# Designing a minibinder for an Aeromonas methyltransferase

The target is a class I SAM-dependent methyltransferase from Aeromonas.

Target sequence: MLEPWLEVAPRRLLDVGAGSGRDAAFLAGLNSGNNVVAVEPCHALSALGQHHTRTLAVTWVNDSMPALSHVIGPFDLILLSAVWMHLSLADRPLALARLGELLSPQGYLVLSLRFSVSEQV

Starting binder: MRTREEARRDLAEIARLVKELNLSNVEVIQYDADGDRLHRPLVLRVRTDRNGERVVVEAAGDAPSSEPSPELREILSILGIDYSDVRFRR

Computed backbone of the complex, before any changes:
Amino acid sequence: MLEPWLEVAPRRLLDVGAGSGRDAAFLAGLNSGNNVVAVEPCHALSALGQHHTRTLAVTWVNDSMPALSHVIGPFDLILLSAVWMHLSLADRPLALARLGELLSPQGYLVLSLRFSVSEQV
Amino acid sequence: MRTREEARRDLAEIARLVKELNLSNVEVIQYDADGDRLHRPLVLRVRTDRNGERVVVEAAGDAPSSEPSPELREILSILGIDYSDVRFRR
């Protein structure tokens, strides 16, 4: 899944909507030179994530899409894991434009989407 | 939780925005609700080649079939890319 990102040898990574830190921990563990910025607006989730990643190179920022006004780029990889569907239609183009600004010239933006194969609810 | 049709619309919307904003190196990966990759997940990967001259679309899954899925066909139409130019990887 992450092979294309290894082509860029990512050093600064952004995890947007990092939740309890699972993906941020994974990203930090891929390479000892990686530095992950984990963005999570929910303080309860961020507190869990800070504890989970306390021995890893993960910096937690309380911020949110679409503005991400406290996040300083550039990033070699930006991950949106299952967060796109929670953005309003009006916020989606604004969020993508901002993420594009935060990417380094060779950086990768990865979005993962979840849906039910069998049905909704 | 999204239906399959809603996921198709999300992917088409993302493809349109990627084109409008002239983004490159964008990968979209679809999973079912249990976090498993679909048998034939569509991975929209928009990249420039190493010289920055060409947008490349890659799809994940088995070897290419003679016809694109409806989802892939829509995305290719949005991006203006011929199915014969799509690269498949596992």

Every structure and outcome here is a computed prediction, and no binding has been measured.

1. The first candidate substitutes D to E at binder position 34, where the aspartate makes no steady contact. True or false: predicted binding weakens. False; it stays about the same. The glutamate makes no steady contact either, which probably explains the tie. The starting design remains the running best.

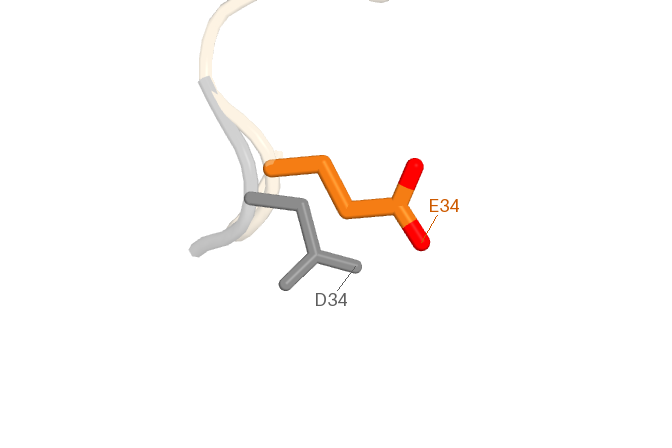
D to E at position 34, with no target residue near enough to draw; close-ups show old side chains in gray, new ones in orange and target residues in blue. Dashes in these pictures mark polar contacts in a single prediction; the description keeps to bonds found in a majority of the models.

2. Binder Y31 rests against target S112 and R114 and forms backbone hydrogen bonds with L113 and F115. With Y to E at position 31, would predicted binding suffer? Yes, it would. The glutamate keeps those contacts and adds a hydrogen bond to S112, but binder A33 loses its backbone bond to target F115. The end of the strand may have loosened, and the substitution is dropped.

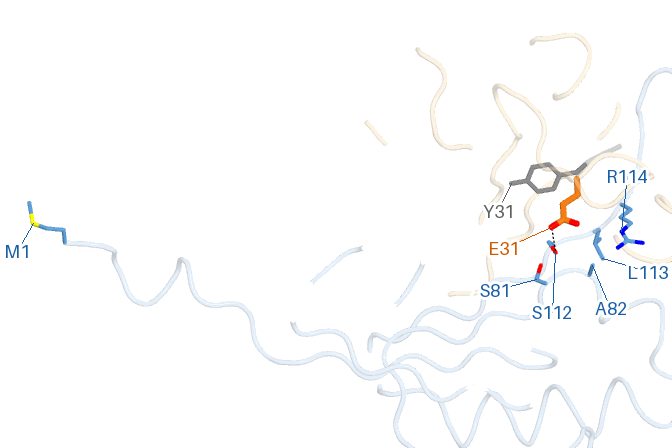
Y to E at position 31, near target S112, L113 and R114.

3. Next come I to W at position 14, L to E at 23, I to M at 29 and G to R at 35. Binder I14 nestles against target W84 and L113, L23 grazes L96 and G100, I29 pairs its backbone with L111 and L113, and G35 brushes R114. Is this candidate predicted to bind more tightly? No; it fares far worse, with no reliable placement on the target. Extra bulk or charge at greasy sites could be responsible, though no substitution is isolated.

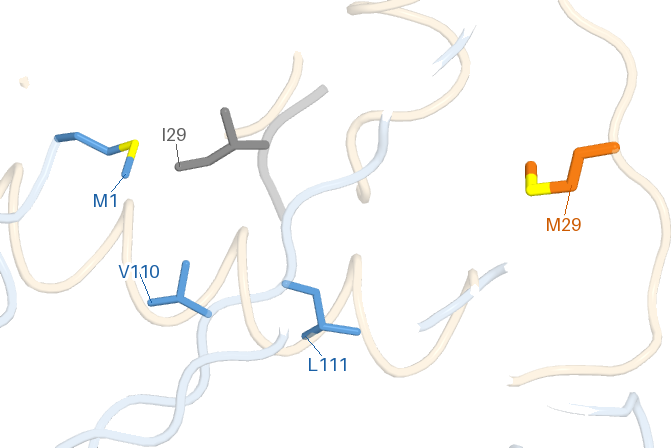
I to M at position 29, overlaid on the earlier design's pose, with target M1, V110 and L111.

4. Suppose we swap in D to A at position 32, A to V at 33, D to E at 34 and H to Y at 39. Binder D32 touches target V117, A33 bonds to the F115 backbone, and the others lack steady contacts. Is that an upgrade? Yes, a predicted upgrade, and the new running best. A32 lies against target F115, V33 adds a backbone bond to V117, E34 touches V117 and Y39 grazes it. Longer strand pairing plausibly helps, though the credit belongs to the group.

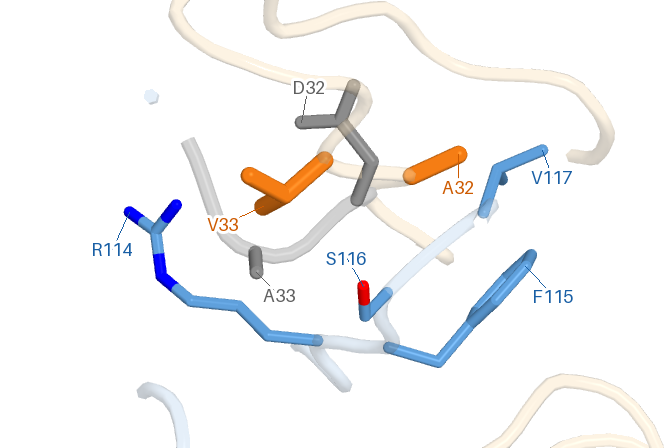
A to V at position 33 and D to A at 32, beside target R114 through V117.

5. Binder E5 sits in the first helix without a steady target contact. True or false: E to A at position 5 weakens predicted binding. False; it is essentially unchanged. The alanine also stays clear, suggesting little role in binding, and is not kept.

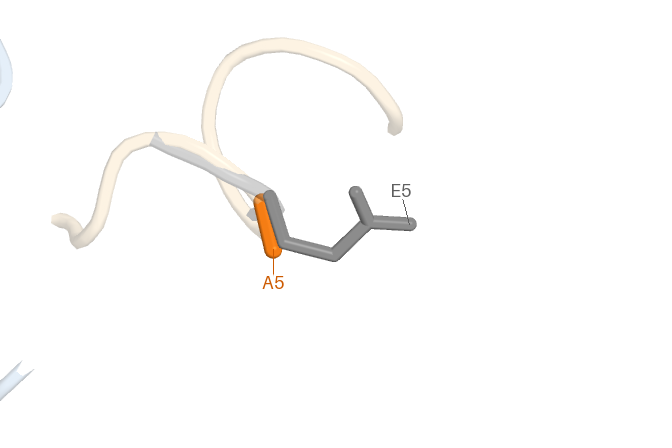
E to A at position 5, with no target residue near enough to draw.

6. This candidate combines T to A at position 3, N to Y at 25, I to V at 29 and R to Y at 45. Binder T3 skims target F115 and S116, N25 touches Y108 and bonds to the G107 and L109 backbone, I29 pairs with L111 and L113, and R45 has no steady partner. Would predicted binding suffer? Yes, severely, and no trustworthy pose emerges. Disturbed strand pairing is one possible cause.

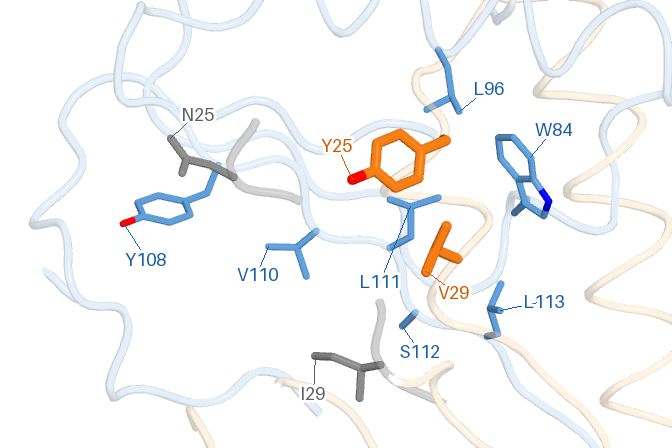
N to Y at position 25 and I to V at 29, overlaid on the earlier design's pose, near target Y108 and V110 through L113.

7. In the running best, binder L23 leans on target L96. Does L to K at position 23 give tighter predicted binding? No; it is far weaker, and the binder finds no convincing position. Glutamate here also belonged to a poor candidate, so the site probably needs a nonpolar side chain, whether for the interface or the binder's own fold.

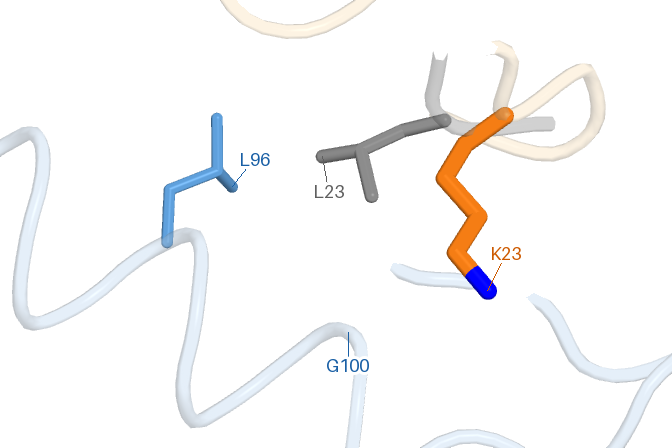
L to K at position 23, with target L96 and G100.

8. Suppose we make L to F at position 11, E to R at 13, L to G at 23 and V to I at 33. Binder L11 grazes target L113, E13 forms a salt bridge with R92, L23 touches L96, and V33 pairs with F115 and V117. Would that be an upgrade? No, a steep predicted downgrade, leaving the pose uncertain. Losing L23 is a suspect again, as is setting an arginine against target R92.

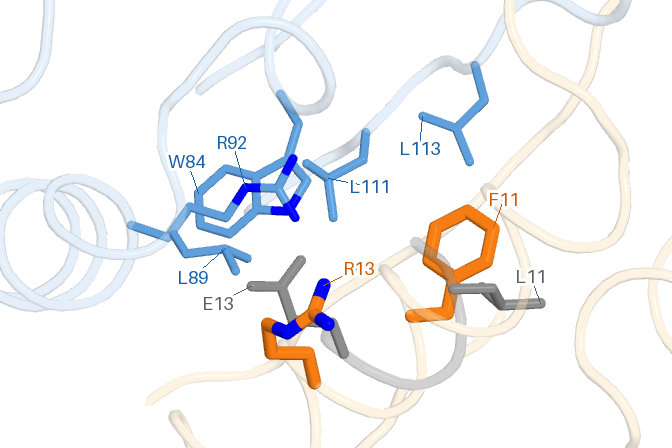
E to R at position 13 and L to F at 11, near target W84, R92 and L113.

9. Now take T to F at position 3, R to K at 4, L to M at 17 and L to T at 21. Binder T3 skims target F115 and S116, R4 lies against F115, L17 contacts W84, R92, P93 and L96, and L21 covers L96 and A97. True or false: predicted binding falls. True, and sharply, with no dependable pose. The leucines may anchor the helix, but their effects cannot be separated from the rest.

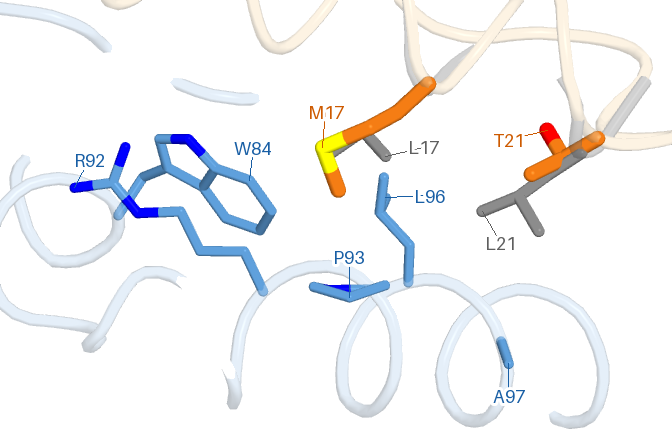
L to M at position 17 and L to T at 21, facing target W84, R92, P93, L96 and A97.

10. Binder E27 pairs its backbone with target L109 and L111 and touches V110. With E to I at position 27, would predicted binding suffer? No, it would improve, making this the running best. The isoleucine keeps those contacts and adds target Y108, while binder V43 and R45 pick up target W5. A nonpolar, strand-favoring residue likely suits this greasy surface, although some other contacts slip.

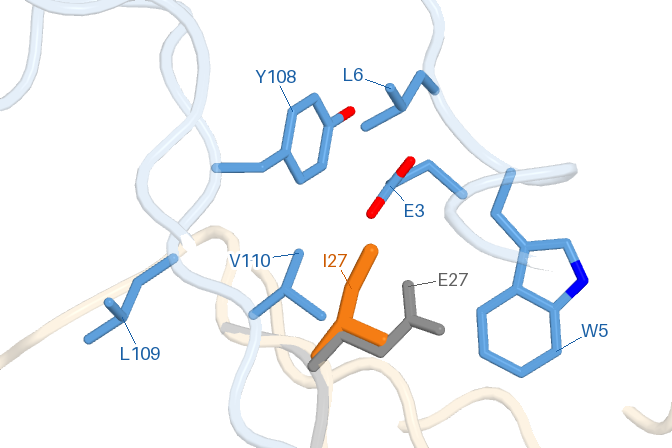
E to I at position 27, near target W5, Y108 and V110.

11. Binder E13 touches target W84 and forms a salt bridge with R92. Is E to Q at position 13 predicted to bind more tightly? Yes, and it is carried forward. The glutamine hydrogen-bonds to R92 instead. Binder D10 already pairs with that arginine, so a neutral partner may suffice, but the contacts do not really explain the gain.

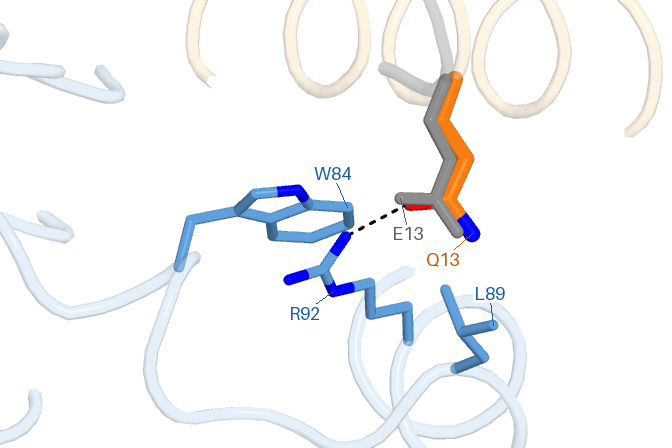
Target W84, L89 and R92 around E to Q at binder position 13.

12. Suppose we try R to E at position 4, I to R at 14, L to I at 17 and R to M at 45. Binder R4 touches target F115, I14 meets W84, L111 and L113, L17 meets W84, R92, P93 and L96, and R45 touches W5 and Y108 and forms a salt bridge with E7. Is that an upgrade? No, a predicted downgrade. The pose shifts: E4 and I17 lose steady contact, R14 moves to target P93 and L94, and M45 only grazes W5. Charge at the nonpolar position 14 may help dislodge the helix.

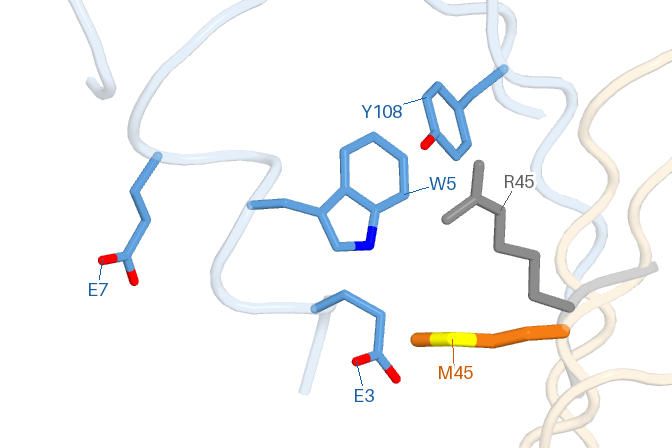
R to M at position 45, with target E3, W5, E7 and Y108.

13. Binder I29 touches target S112 and pairs with the L111 and L113 backbone. True or false: I to M at position 29, by itself, weakens predicted binding. True, so it is dropped. The methionine keeps the pairing but reaches to target M1 and L2, and both it and binder Y31 lose their packing against S112. Isoleucine's particular shape seems to fit better.

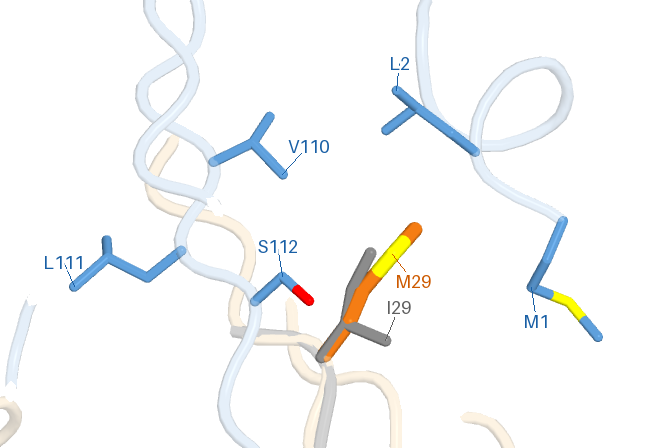
I to M at position 29, among target M1, L2 and V110 through S112.

14. Here we have D to Q at position 10, I to T at 27, Q to M at 30 and E to A at 58. Binder D10 touches target W84 and forms a salt bridge with R92, I27 contacts W5, Y108 and V110, Q30 touches F115, and E58 touches W5. Would predicted binding suffer? Yes, it would. Q10 gives up the salt bridge, T27 loses target W5 and Y108, and A58 loses W5. These losses apparently outweigh the new contacts that Q10 and M30 make with target L113.

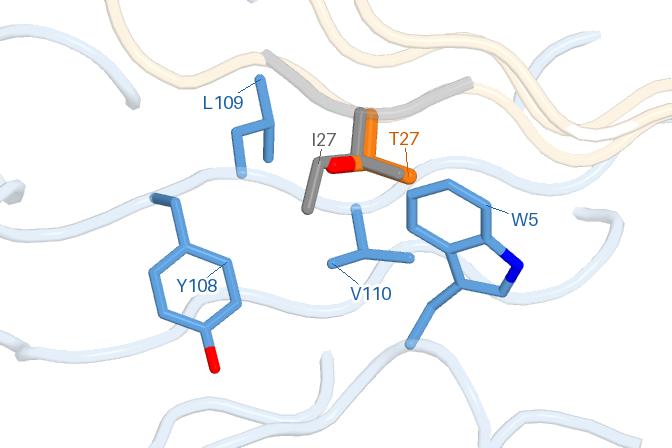
I to T at position 27, near target W5, Y108 and V110.

15. Consider S to R at position 24, N to K at 25, Y to E at 31 and A to V at 59. Binder S24 brushes target G107, N25 touches Y108 and pairs with L109, Y31 rests on S112 and R114, and A59 grazes W5. Is predicted binding tighter? Yes, and this becomes the running best. K25 forms a salt bridge with target E7 and lies along Q106 through Y108, while E31 bonds to S112 and forms a salt bridge with R114. R24 and V59 add no firm contact. Matched charges plausibly help, but E31 alone hurt earlier, without that bridge, so its value may depend on its surroundings.

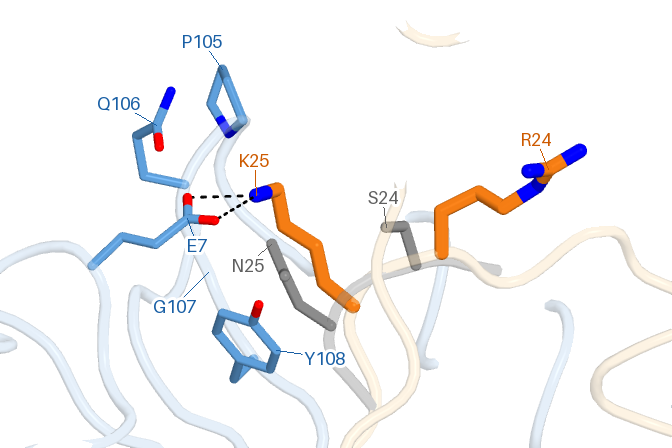
N to K at position 25 and S to R at 24, near target E7 and P105 through Y108.

16. Suppose we make L to I at position 21, I to L at 27, G to P at 35 and L to D at 38. Binder L21 covers target L96 and A97, I27 contacts L2, Y108 and V110, G35 has no steady partner, and L38 grazes R114. Would that be an upgrade? No, a large predicted downgrade. I21 loses target A97, L27 trades L2 and Y108 for W5, and P35 and D38 make no steady contact. Poorer packing may contribute, and the proline or aspartate could strain the binder's fold.

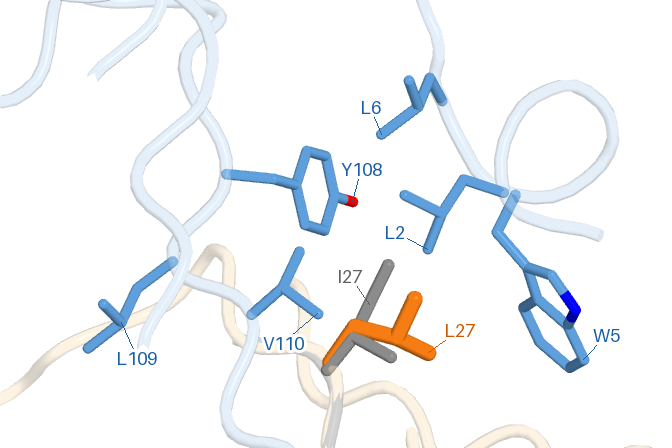
I to L at position 27, near target L2, W5, Y108 and V110.

The best design overall is candidate 15, which also carries the substitutions from candidates 4, 10 and 11. It is predicted to bind far better than the start, with a confidently modelled interface.

Final binder: MRTREEARRDLAQIARLVKELNLRKVIVIQEAVEGDRLYRPLVLRVRTDRNGERVVVEVAGDAPSSEPSPELREILSILGIDYSDVRFRR

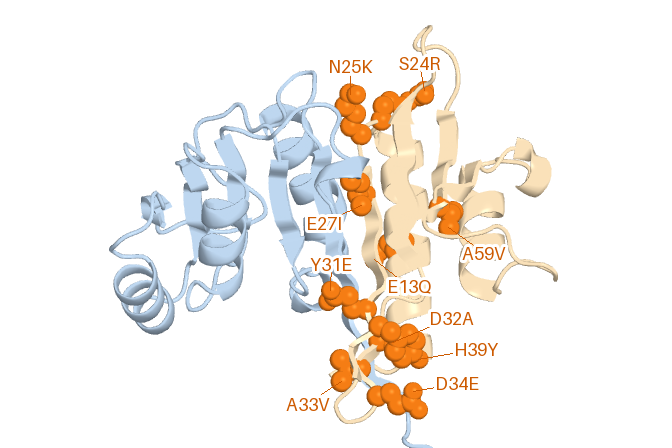
The final complex, with the target in pale blue, the binder in pale orange and side chains that differ from the start as orange spheres.

The predictions favor a binder strand, positions 25 to 33, that pairs its backbone with the target from L109 to V117. Isoleucine is preferred at 27, against target Y108 and V110, and also at 29. With less certainty, since they arrive in groups, the predictions favor A32 and V33 near target F115, K25 opposite target E7, and E31 opposite target R114.

Alongside the strand, the favored binder lays nonpolar I14, L17, L21 and L23 over the target patch of W84, L96, A97 and L113. Target R92 is best met by binder D10 and neutral Q13, while binder V43, R45 and E58 gather around target W5.

The clearest things to avoid are lysine at 23 and methionine at 29, each predicted to hurt on its own. The grouped substitutions also caution against charge or bulk at 14, arginine at 13, and replacing L17, L21 or I27, even with a close chemical relative.